The target was an RNA-binding protein from Psychroflexus.

Target sequence: MKYNDKKRSREEQSMKDLLGAFKKNLKLEKGLNKVEVEELWFKELGSGIKTYTEKVSFTNGKLIVKLSSSTLREELSYGKSKLVARLNEQLQEPLIEQIILR

Starting binder sequence: SAVDLFKDTMEEIIKLQPLSQVLRVGLKLLRLTSRLLFKLNGKSEEEFEKAYKKAKKSVEDKYKKAKKKNSEVIEELIVEAFKEMLKIARQ

Computed backbone of the complex, before any changes:
């Protein structure tokens, strides 16, 4: 009984240590992914997009882009799914679930 | 408990990850925690790898057949797999 309690307590402490490190890495990965995706918007779409991009924000699988040109917003809207696929290919992971143009 | 700690961490994955990544990251958590628990309970790496491959395949197969594809279903399947791995580790 007391031996089993000590063994389970050691299991739980070892689990807490591993999970603490895992959660820290998970938060770091989220931050790194945000930076990478937001930078990729400019790198992949080219210098022309830079002029019209007022804000880019990646969170929870959503790449939210505020564009200053309604014509560009409409043009990009027709190719959203292809753009998602193209960006995810460059990331080598399906990080982007959707693009929201504002 | 070990299950509660695991489940709380799955909730963190769901909070921090897009749906497309929850299964992958959840399975990574399953692998890491199960390997630790096998080691702490005197199981070999071979015993762990054999059990993990079966558990991973079961989770993936059940998710493919699931009527709903969401984080809650993923969590349920992976937590169930963790309980089974913990049981095997402690045998």

All structures and binding outcomes reported here were predicted by computation, and none was measured.

In the first round, the binder edits glutamate 12 to glutamine and glutamine 21 to valine were predicted to be binding-neutral. Gln21 had only grazed target Glu93, Pro94 and Leu95, whereas Val21 rested against Pro94. Binder position 12 stayed at the fringe of target Lys23 and Leu26. The added packing apparently counted for little, and the starting design remained the current lead.

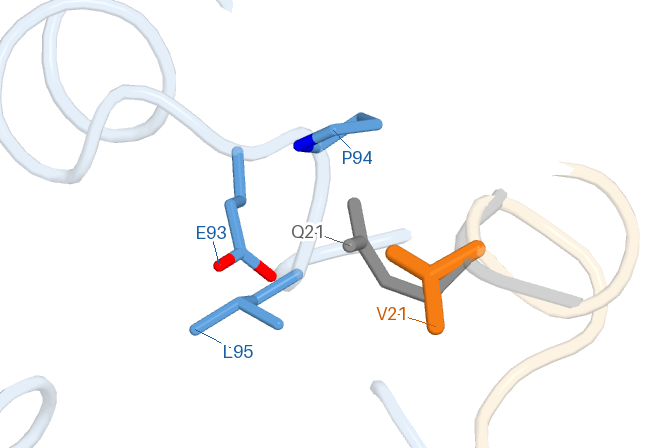
Glutamine 21 to valine, with the old side chain in gray, the new one in orange, and target Glu93, Pro94 and Leu95 in blue. Each close-up shows one of several predicted models, with close polar atoms joined by dashes; the discussion ignores those that don't recur across predictions.

Round two changed leucine 29 to glutamate and asparagine 41 to glutamine, and the prediction was, in a word, neutral. Glu29 kept the leucine's contact with target Phe22 and added target Leu19, while Gln41 preserved the hydrogen bonds to target Lys7 and Glu11, as a similar amide might. Contacts elsewhere were both gained and lost, and neither edit was kept.

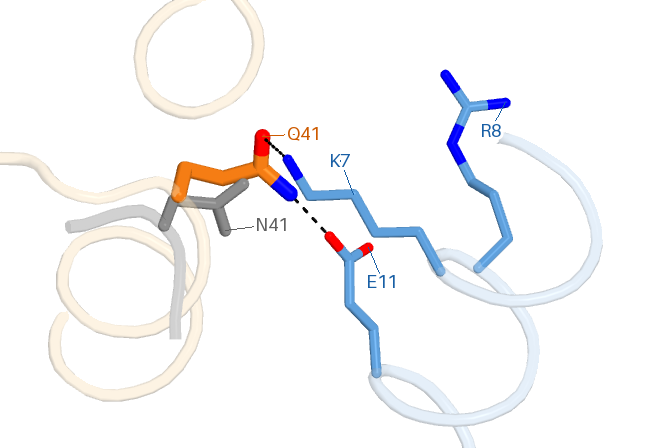
Asparagine 41 to glutamine, beside target Lys7, Arg8 and Glu11.

Changing leucine 16 to methionine and glutamate 72 to lysine in round three was neutral for predicted binding. Met16 still lay against target Leu26 but exchanged Lys30 for Lys27, suggesting that one flexible nonpolar side chain could stand in for another. Binder position 72 made no lasting target contact in either form. The current lead was unchanged.

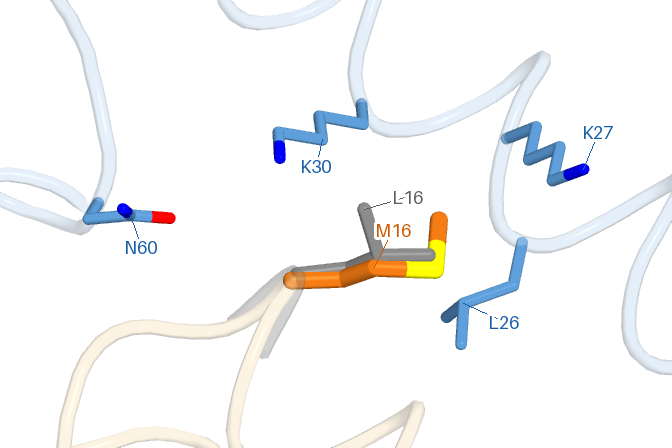
Leucine 16 to methionine, with target Leu26, Lys27, Lys30 and Asn60.

In round four, glutamine 21 to arginine and leucine 36 to lysine were computed to be binding-neutral. Arg21 formed a salt bridge with target Glu93, hydrogen-bonded to Asn33 and leaned on Leu95. Lys36 retained target Ser14 and Leu18 but lost Met15. A gain at one site may have offset a loss at the other, or both may have been unimportant; the pair was set aside.

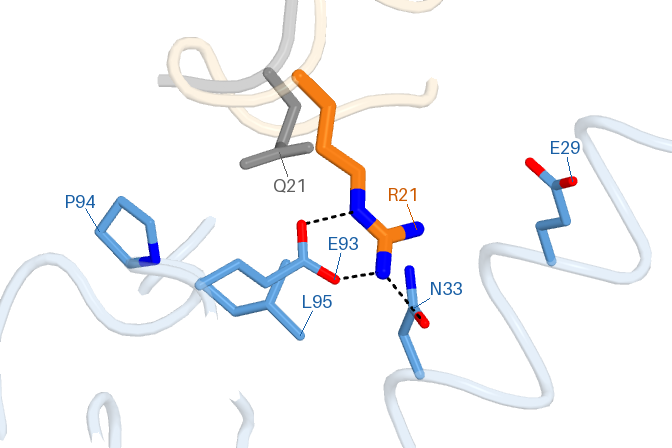
Glutamine 21 to arginine, with target Glu29, Asn33, Glu93, Pro94 and Leu95.

Round five combined glutamine 21 to methionine with valine 25 to tryptophan, and one word summed up the prediction: better. Met21 settled against target Glu93, Pro94 and Leu95, which the glutamine had merely brushed. Val25 had reached only target Phe22, whereas Trp25 spread across Phe22, Asn25, Leu26 and Glu29. Both side chains plausibly buried more surface, on the target's loop and helix respectively, though their contributions could not be separated. Both entered the current lead.

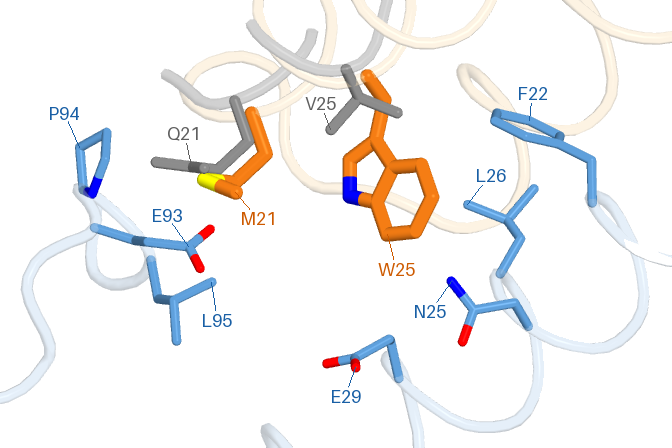
Valine 25 to tryptophan and glutamine 21 to methionine, with target Phe22, Asn25, Leu26, Glu29, Glu93, Pro94 and Leu95.

In round six, serine 20 to asparagine and leucine 32 to proline helped predicted binding. Like the serine, Asn20 touched target Pro94 and Glu97, hydrogen-bonded to the Pro94 backbone and bonded through its own backbone to Glu97. Pro32 gave up the leucine's contact with target Phe22 and scarcely reached Leu18. The contacts did not explain the improvement, particularly as proline usually strains a helix. Both edits were carried forward.

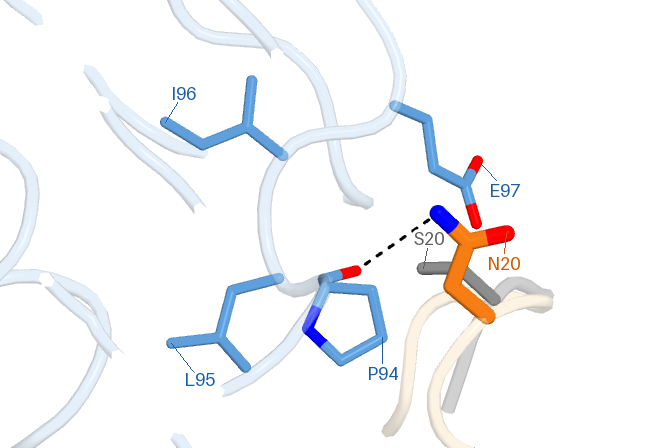
Serine 20 to asparagine, beside target Pro94, Leu95, Ile96 and Glu97.

The edits of round seven, leucine 16 to tyrosine and proline 18 to asparagine, were a large loss for predicted binding. Tyr16 added target Lys27 to the existing Leu26 and Lys30 contacts, and Asn18 kept target Gly61 and Glu97 while gaining a hydrogen bond to the Leu95 backbone. These contacts offered no explanation. Removing proline may have loosened the binder's loop, or the aromatic ring may have fitted poorly. The current lead stood.

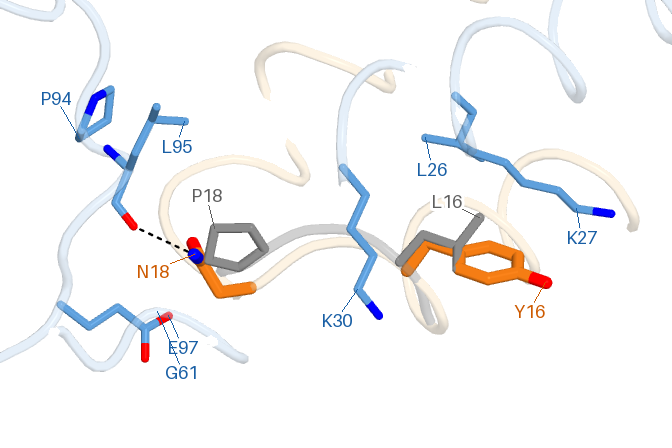
Proline 18 to asparagine and leucine 16 to tyrosine, with target Leu26, Lys27, Lys30, Gly61, Pro94, Leu95 and Glu97.

For asparagine 20 to glutamate and tryptophan 25 to histidine in round eight, the computed verdict was far worse. Glu20 still touched target Pro94 but lost the hydrogen bonds to Pro94 and Glu97, perhaps because its charge was unwelcome near an acidic loop. The smaller His25 retained target Leu26 and hydrogen-bonded to Glu29 but no longer covered Phe22. Either loss could have mattered, and both edits were dropped.

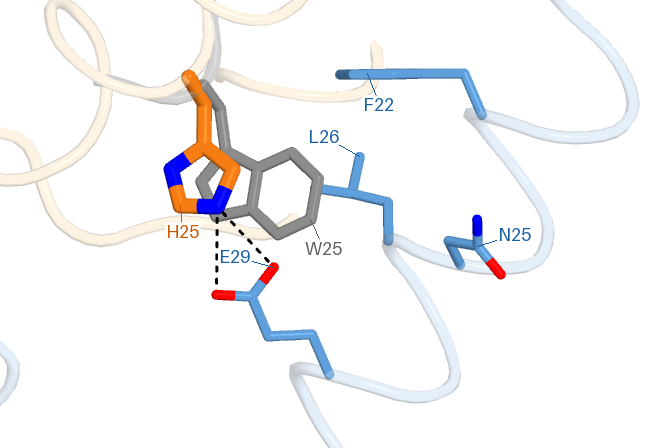
Tryptophan 25 to histidine, with target Phe22, Asn25, Leu26 and Glu29.

In round nine, threonine 33 to phenylalanine and asparagine 41 to tyrosine severely hurt predicted binding. Thr33 had touched only target Met15, while Phe33 also reached target Leu18, Leu19 and Phe22. Tyr41 lay against target Lys7 and Glu11, trading the hydrogen bond to Lys7 for one to Arg8. Binder Leu36 and Leu37, however, both lost target Met15, suggesting that the added bulk disturbed neighbouring packing. Neither edit was retained.

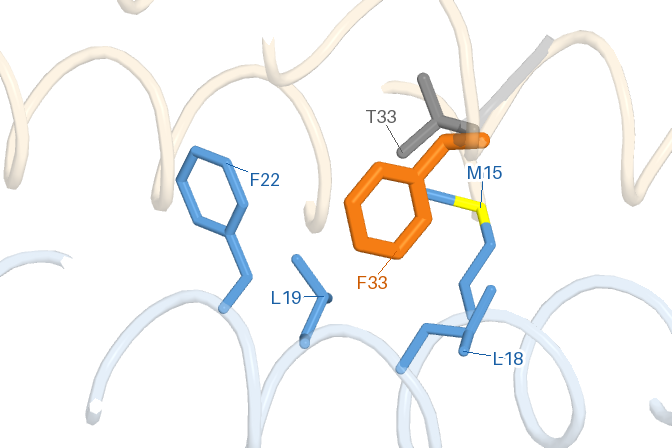
Threonine 33 to phenylalanine, with target Met15, Leu18, Leu19 and Phe22.

Round ten paired leucine 16 to glutamate with methionine 21 to glutamine, a large loss for modelled binding. Glu16 kept target Leu26 and replaced packing against Lys30 with a salt bridge. Gln21 again only skimmed target Glu93, Pro94 and Leu95, and binder Asn20 lost its packing against Pro94. The new charge pairing apparently could not repay the lost nonpolar contact, and the current lead stayed in place.

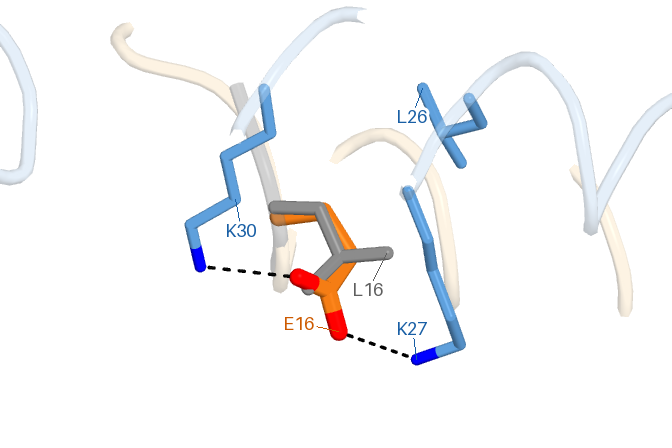
Leucine 16 to glutamate, beside target Leu26, Lys27 and Lys30.

Round eleven changed methionine 21 to tryptophan and proline 32 to valine, and the prediction was, in short, much worse. Trp21 met the same target residues as the methionine, and Val32 packed against target Leu18 and Phe22 where proline had made little contact. Yet binder Asn20 lost its packing and backbone hydrogen bond with target Glu97, possibly displaced by the large ring next to it. The pair was discarded.

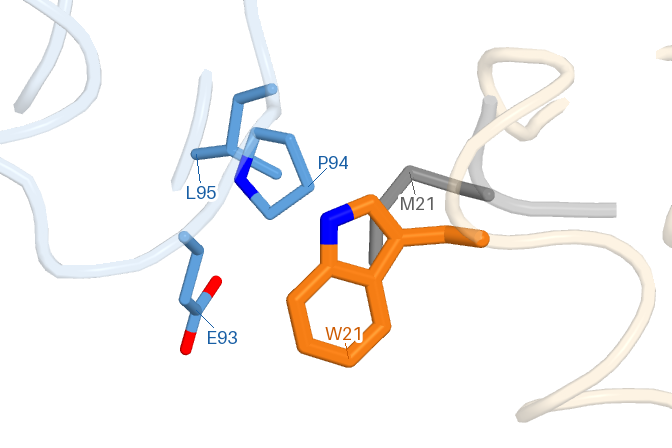
Methionine 21 to tryptophan, with target Glu93, Pro94 and Leu95.

In round twelve, methionine 21 to tryptophan, now with leucine 36 to glutamine, greatly hurt predicted binding. Trp21 kept target Glu93 and Leu95 but lost Pro94, while Gln36 hydrogen-bonded to target Ser14 and lost Met15. Binder Asn20 again parted from target Glu97. This recurrence suggested that tryptophan crowded the loop, although that edit was never tested alone. The current lead was retained.

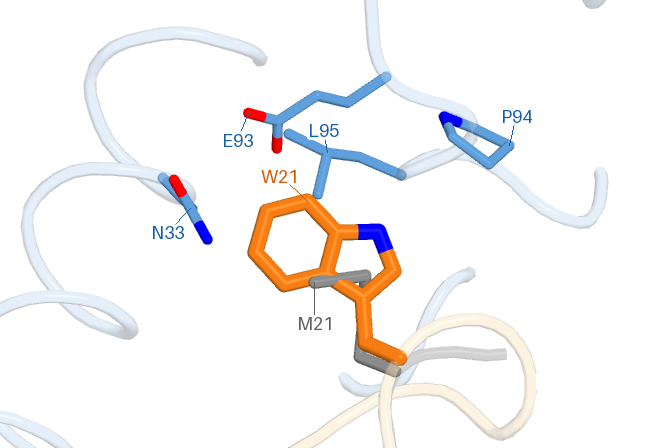
Methionine 21 to tryptophan, with target Asn33, Glu93, Pro94 and Leu95.

Leucine 16 to glutamine and tryptophan 25 to tyrosine, in round thirteen, were a loss for predicted binding. Both new residues still touched target Leu26, but Gln16 lost target Lys30, and Tyr25 lost target Phe22 while hydrogen-bonding to Glu29. As with histidine, a polar bond seemed a poor substitute for tryptophan's broad face, though the glutamine may have shared the cost. Neither edit went forward.

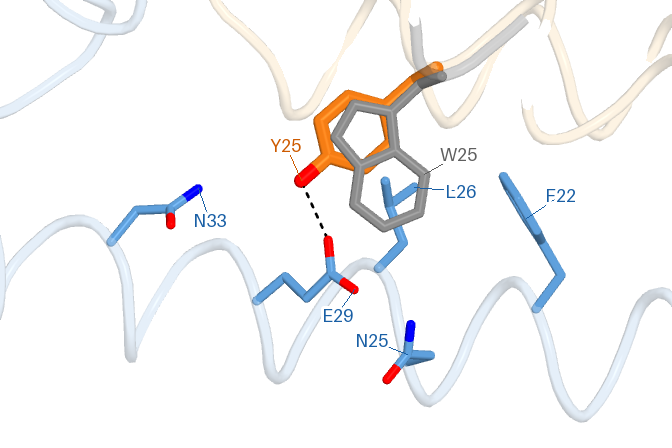
Tryptophan 25 to tyrosine, with target Phe22, Asn25, Leu26, Glu29 and Asn33.

Round fourteen introduced glutamine 17 to tyrosine and methionine 21 to leucine, and the computed result was, put simply, far worse. Gln17 had rested on target Leu26, whereas Tyr17 contacted both Leu26 and Lys30 and hydrogen-bonded to their backbones. Leu21 held only target Leu95, losing Glu93 and Pro94. Branched leucine may have been unable to follow the loop as methionine did, but a cost from the tyrosine could not be excluded. Both edits were rejected.

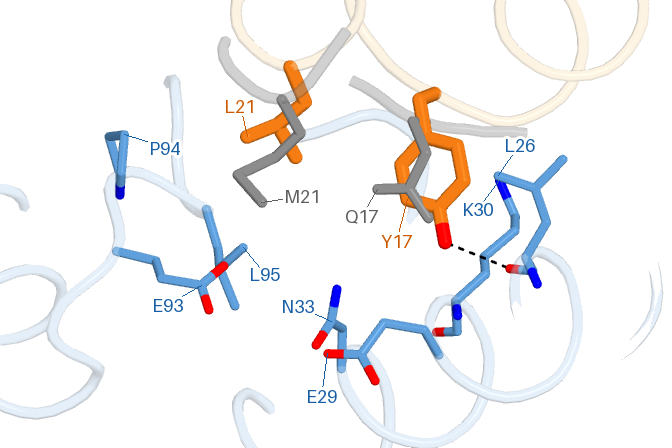
Glutamine 17 to tyrosine and methionine 21 to leucine, with target Leu26, Glu29, Lys30, Asn33, Glu93, Pro94 and Leu95.

In round fifteen, changing the binder's leucine 19 to glutamate and leucine 36 to phenylalanine hurt predicted binding. Glu19 preserved the backbone hydrogen bond to target Glu97 but may have brought like charges together. Phe36 kept target Ser14 and Leu18 and lost Met15. Lysine had lost that same contact in a neutral round, so this alone was an uncertain explanation. The current lead did not change.

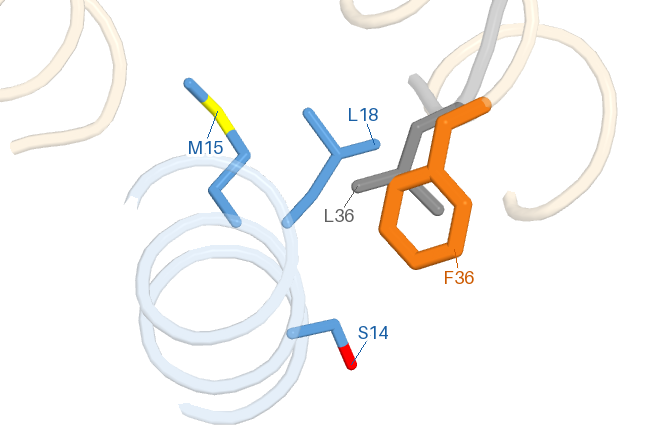
Leucine 36 to phenylalanine, beside target Ser14, Met15 and Leu18.

The round sixteen edits, asparagine 20 to arginine and tryptophan 25 to tyrosine, were a heavy loss for predicted binding. Arg20 stayed against target Pro94 and Glu97, but its side chain bonded to the backbone of Ile96 instead of Pro94. Tyr25 engaged target Leu26 and Glu29 and again missed Phe22. The long arginine may have compounded the loss of aromatic packing, and neither edit was adopted.

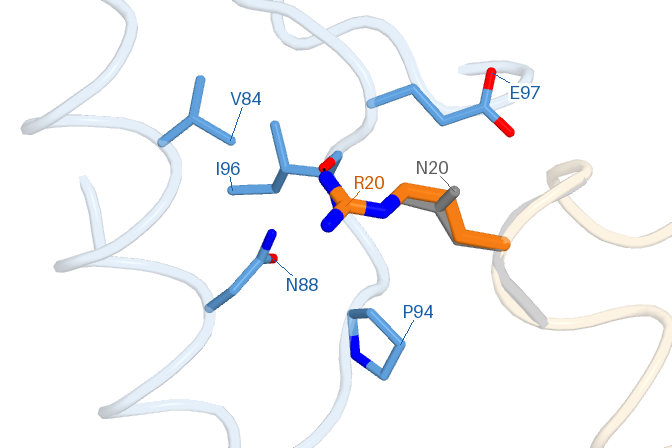
Asparagine 20 to arginine, with target Val84, Asn88, Pro94, Ile96 and Glu97.

Round seventeen changed the binder's leucine 19 to phenylalanine and arginine 24 to isoleucine, and the prediction was, in a word, better. Phe19 kept the backbone hydrogen bond to target Glu97, Ile24 lay against target Pro94 as the arginine had, and binder Pro18 lost contact with Glu97. The contacts did not account for the gain, although a compact nonpolar residue may have suited the Pro94 ring better than a charged one. Both edits joined the current lead.

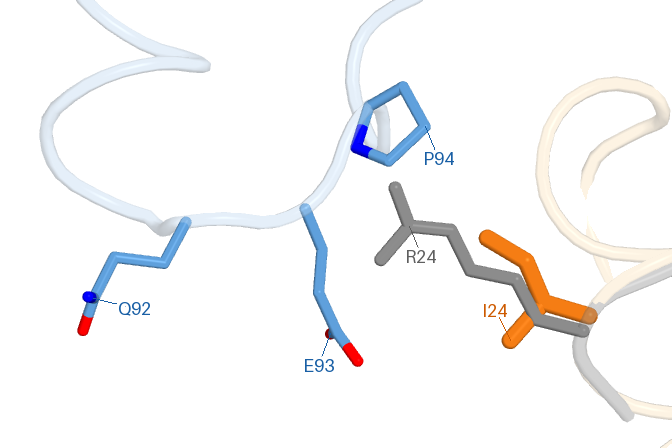
Arginine 24 to isoleucine, with target Gln92, Glu93 and Pro94.

This design was the best overall, with a confidently modelled interface and far better predicted binding than the start. It differed from the starting binder in carrying Phe19, Asn20, Met21, Ile24, Trp25 and Pro32.

Final binder sequence: SAVDLFKDTMEEIIKLQPFNMVLIWGLKLLRPTSRLLFKLNGKSEEEFEKAYKKAKKSVEDKYKKAKKKNSEVIEELIVEAFKEMLKIARQ

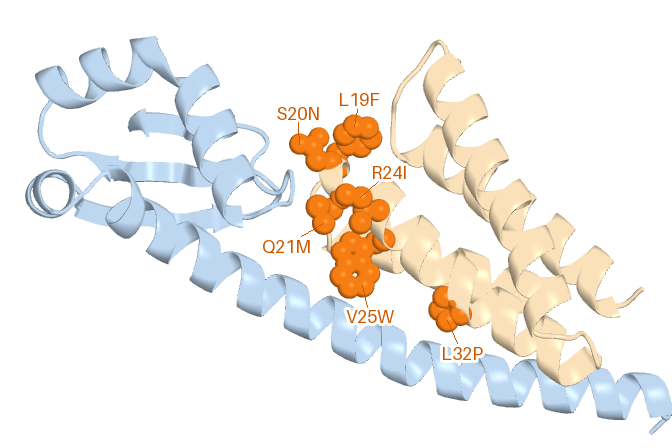
The whole final complex, with the target in pale blue, the binder in pale orange and the side chains that differ from the start as orange spheres.

The predictions favored a binder that covered the target's helical face at Met15, Leu18, Leu19, Phe22 and Leu26 while also holding its loop from Glu93 to Glu97. Because edits came in pairs, preferences at individual positions remained inferences. Against the helix, the favored binder residues were tryptophan at position 25, broad enough to span target Phe22, Leu26 and Glu29, and leucine or methionine at position 16. Binder Leu5, Thr9, Ile13, Thr33, Leu36, Leu37 and Phe82 supplied further packing, and an amide at position 41 hydrogen-bonded to target Glu11. Against the loop, the predictions favored binder Pro18, a small neutral hydrogen-bonding residue at position 20 and flexible methionine at 21, with the backbones of positions 19 and 20 bonded to target Glu97. Binder Phe19, Ile24 and Pro32 accompanied gains without a clear structural reason.

The predictions disfavored designs with smaller polar rings at binder position 25, charged residues at 20, tryptophan or leucine in place of Met21, polar residues at 16, or bulky aromatics at 33 and 41 together. New hydrogen bonds and salt bridges did not improve predicted binding when existing packing or the hold on the target's loop was lost alongside them.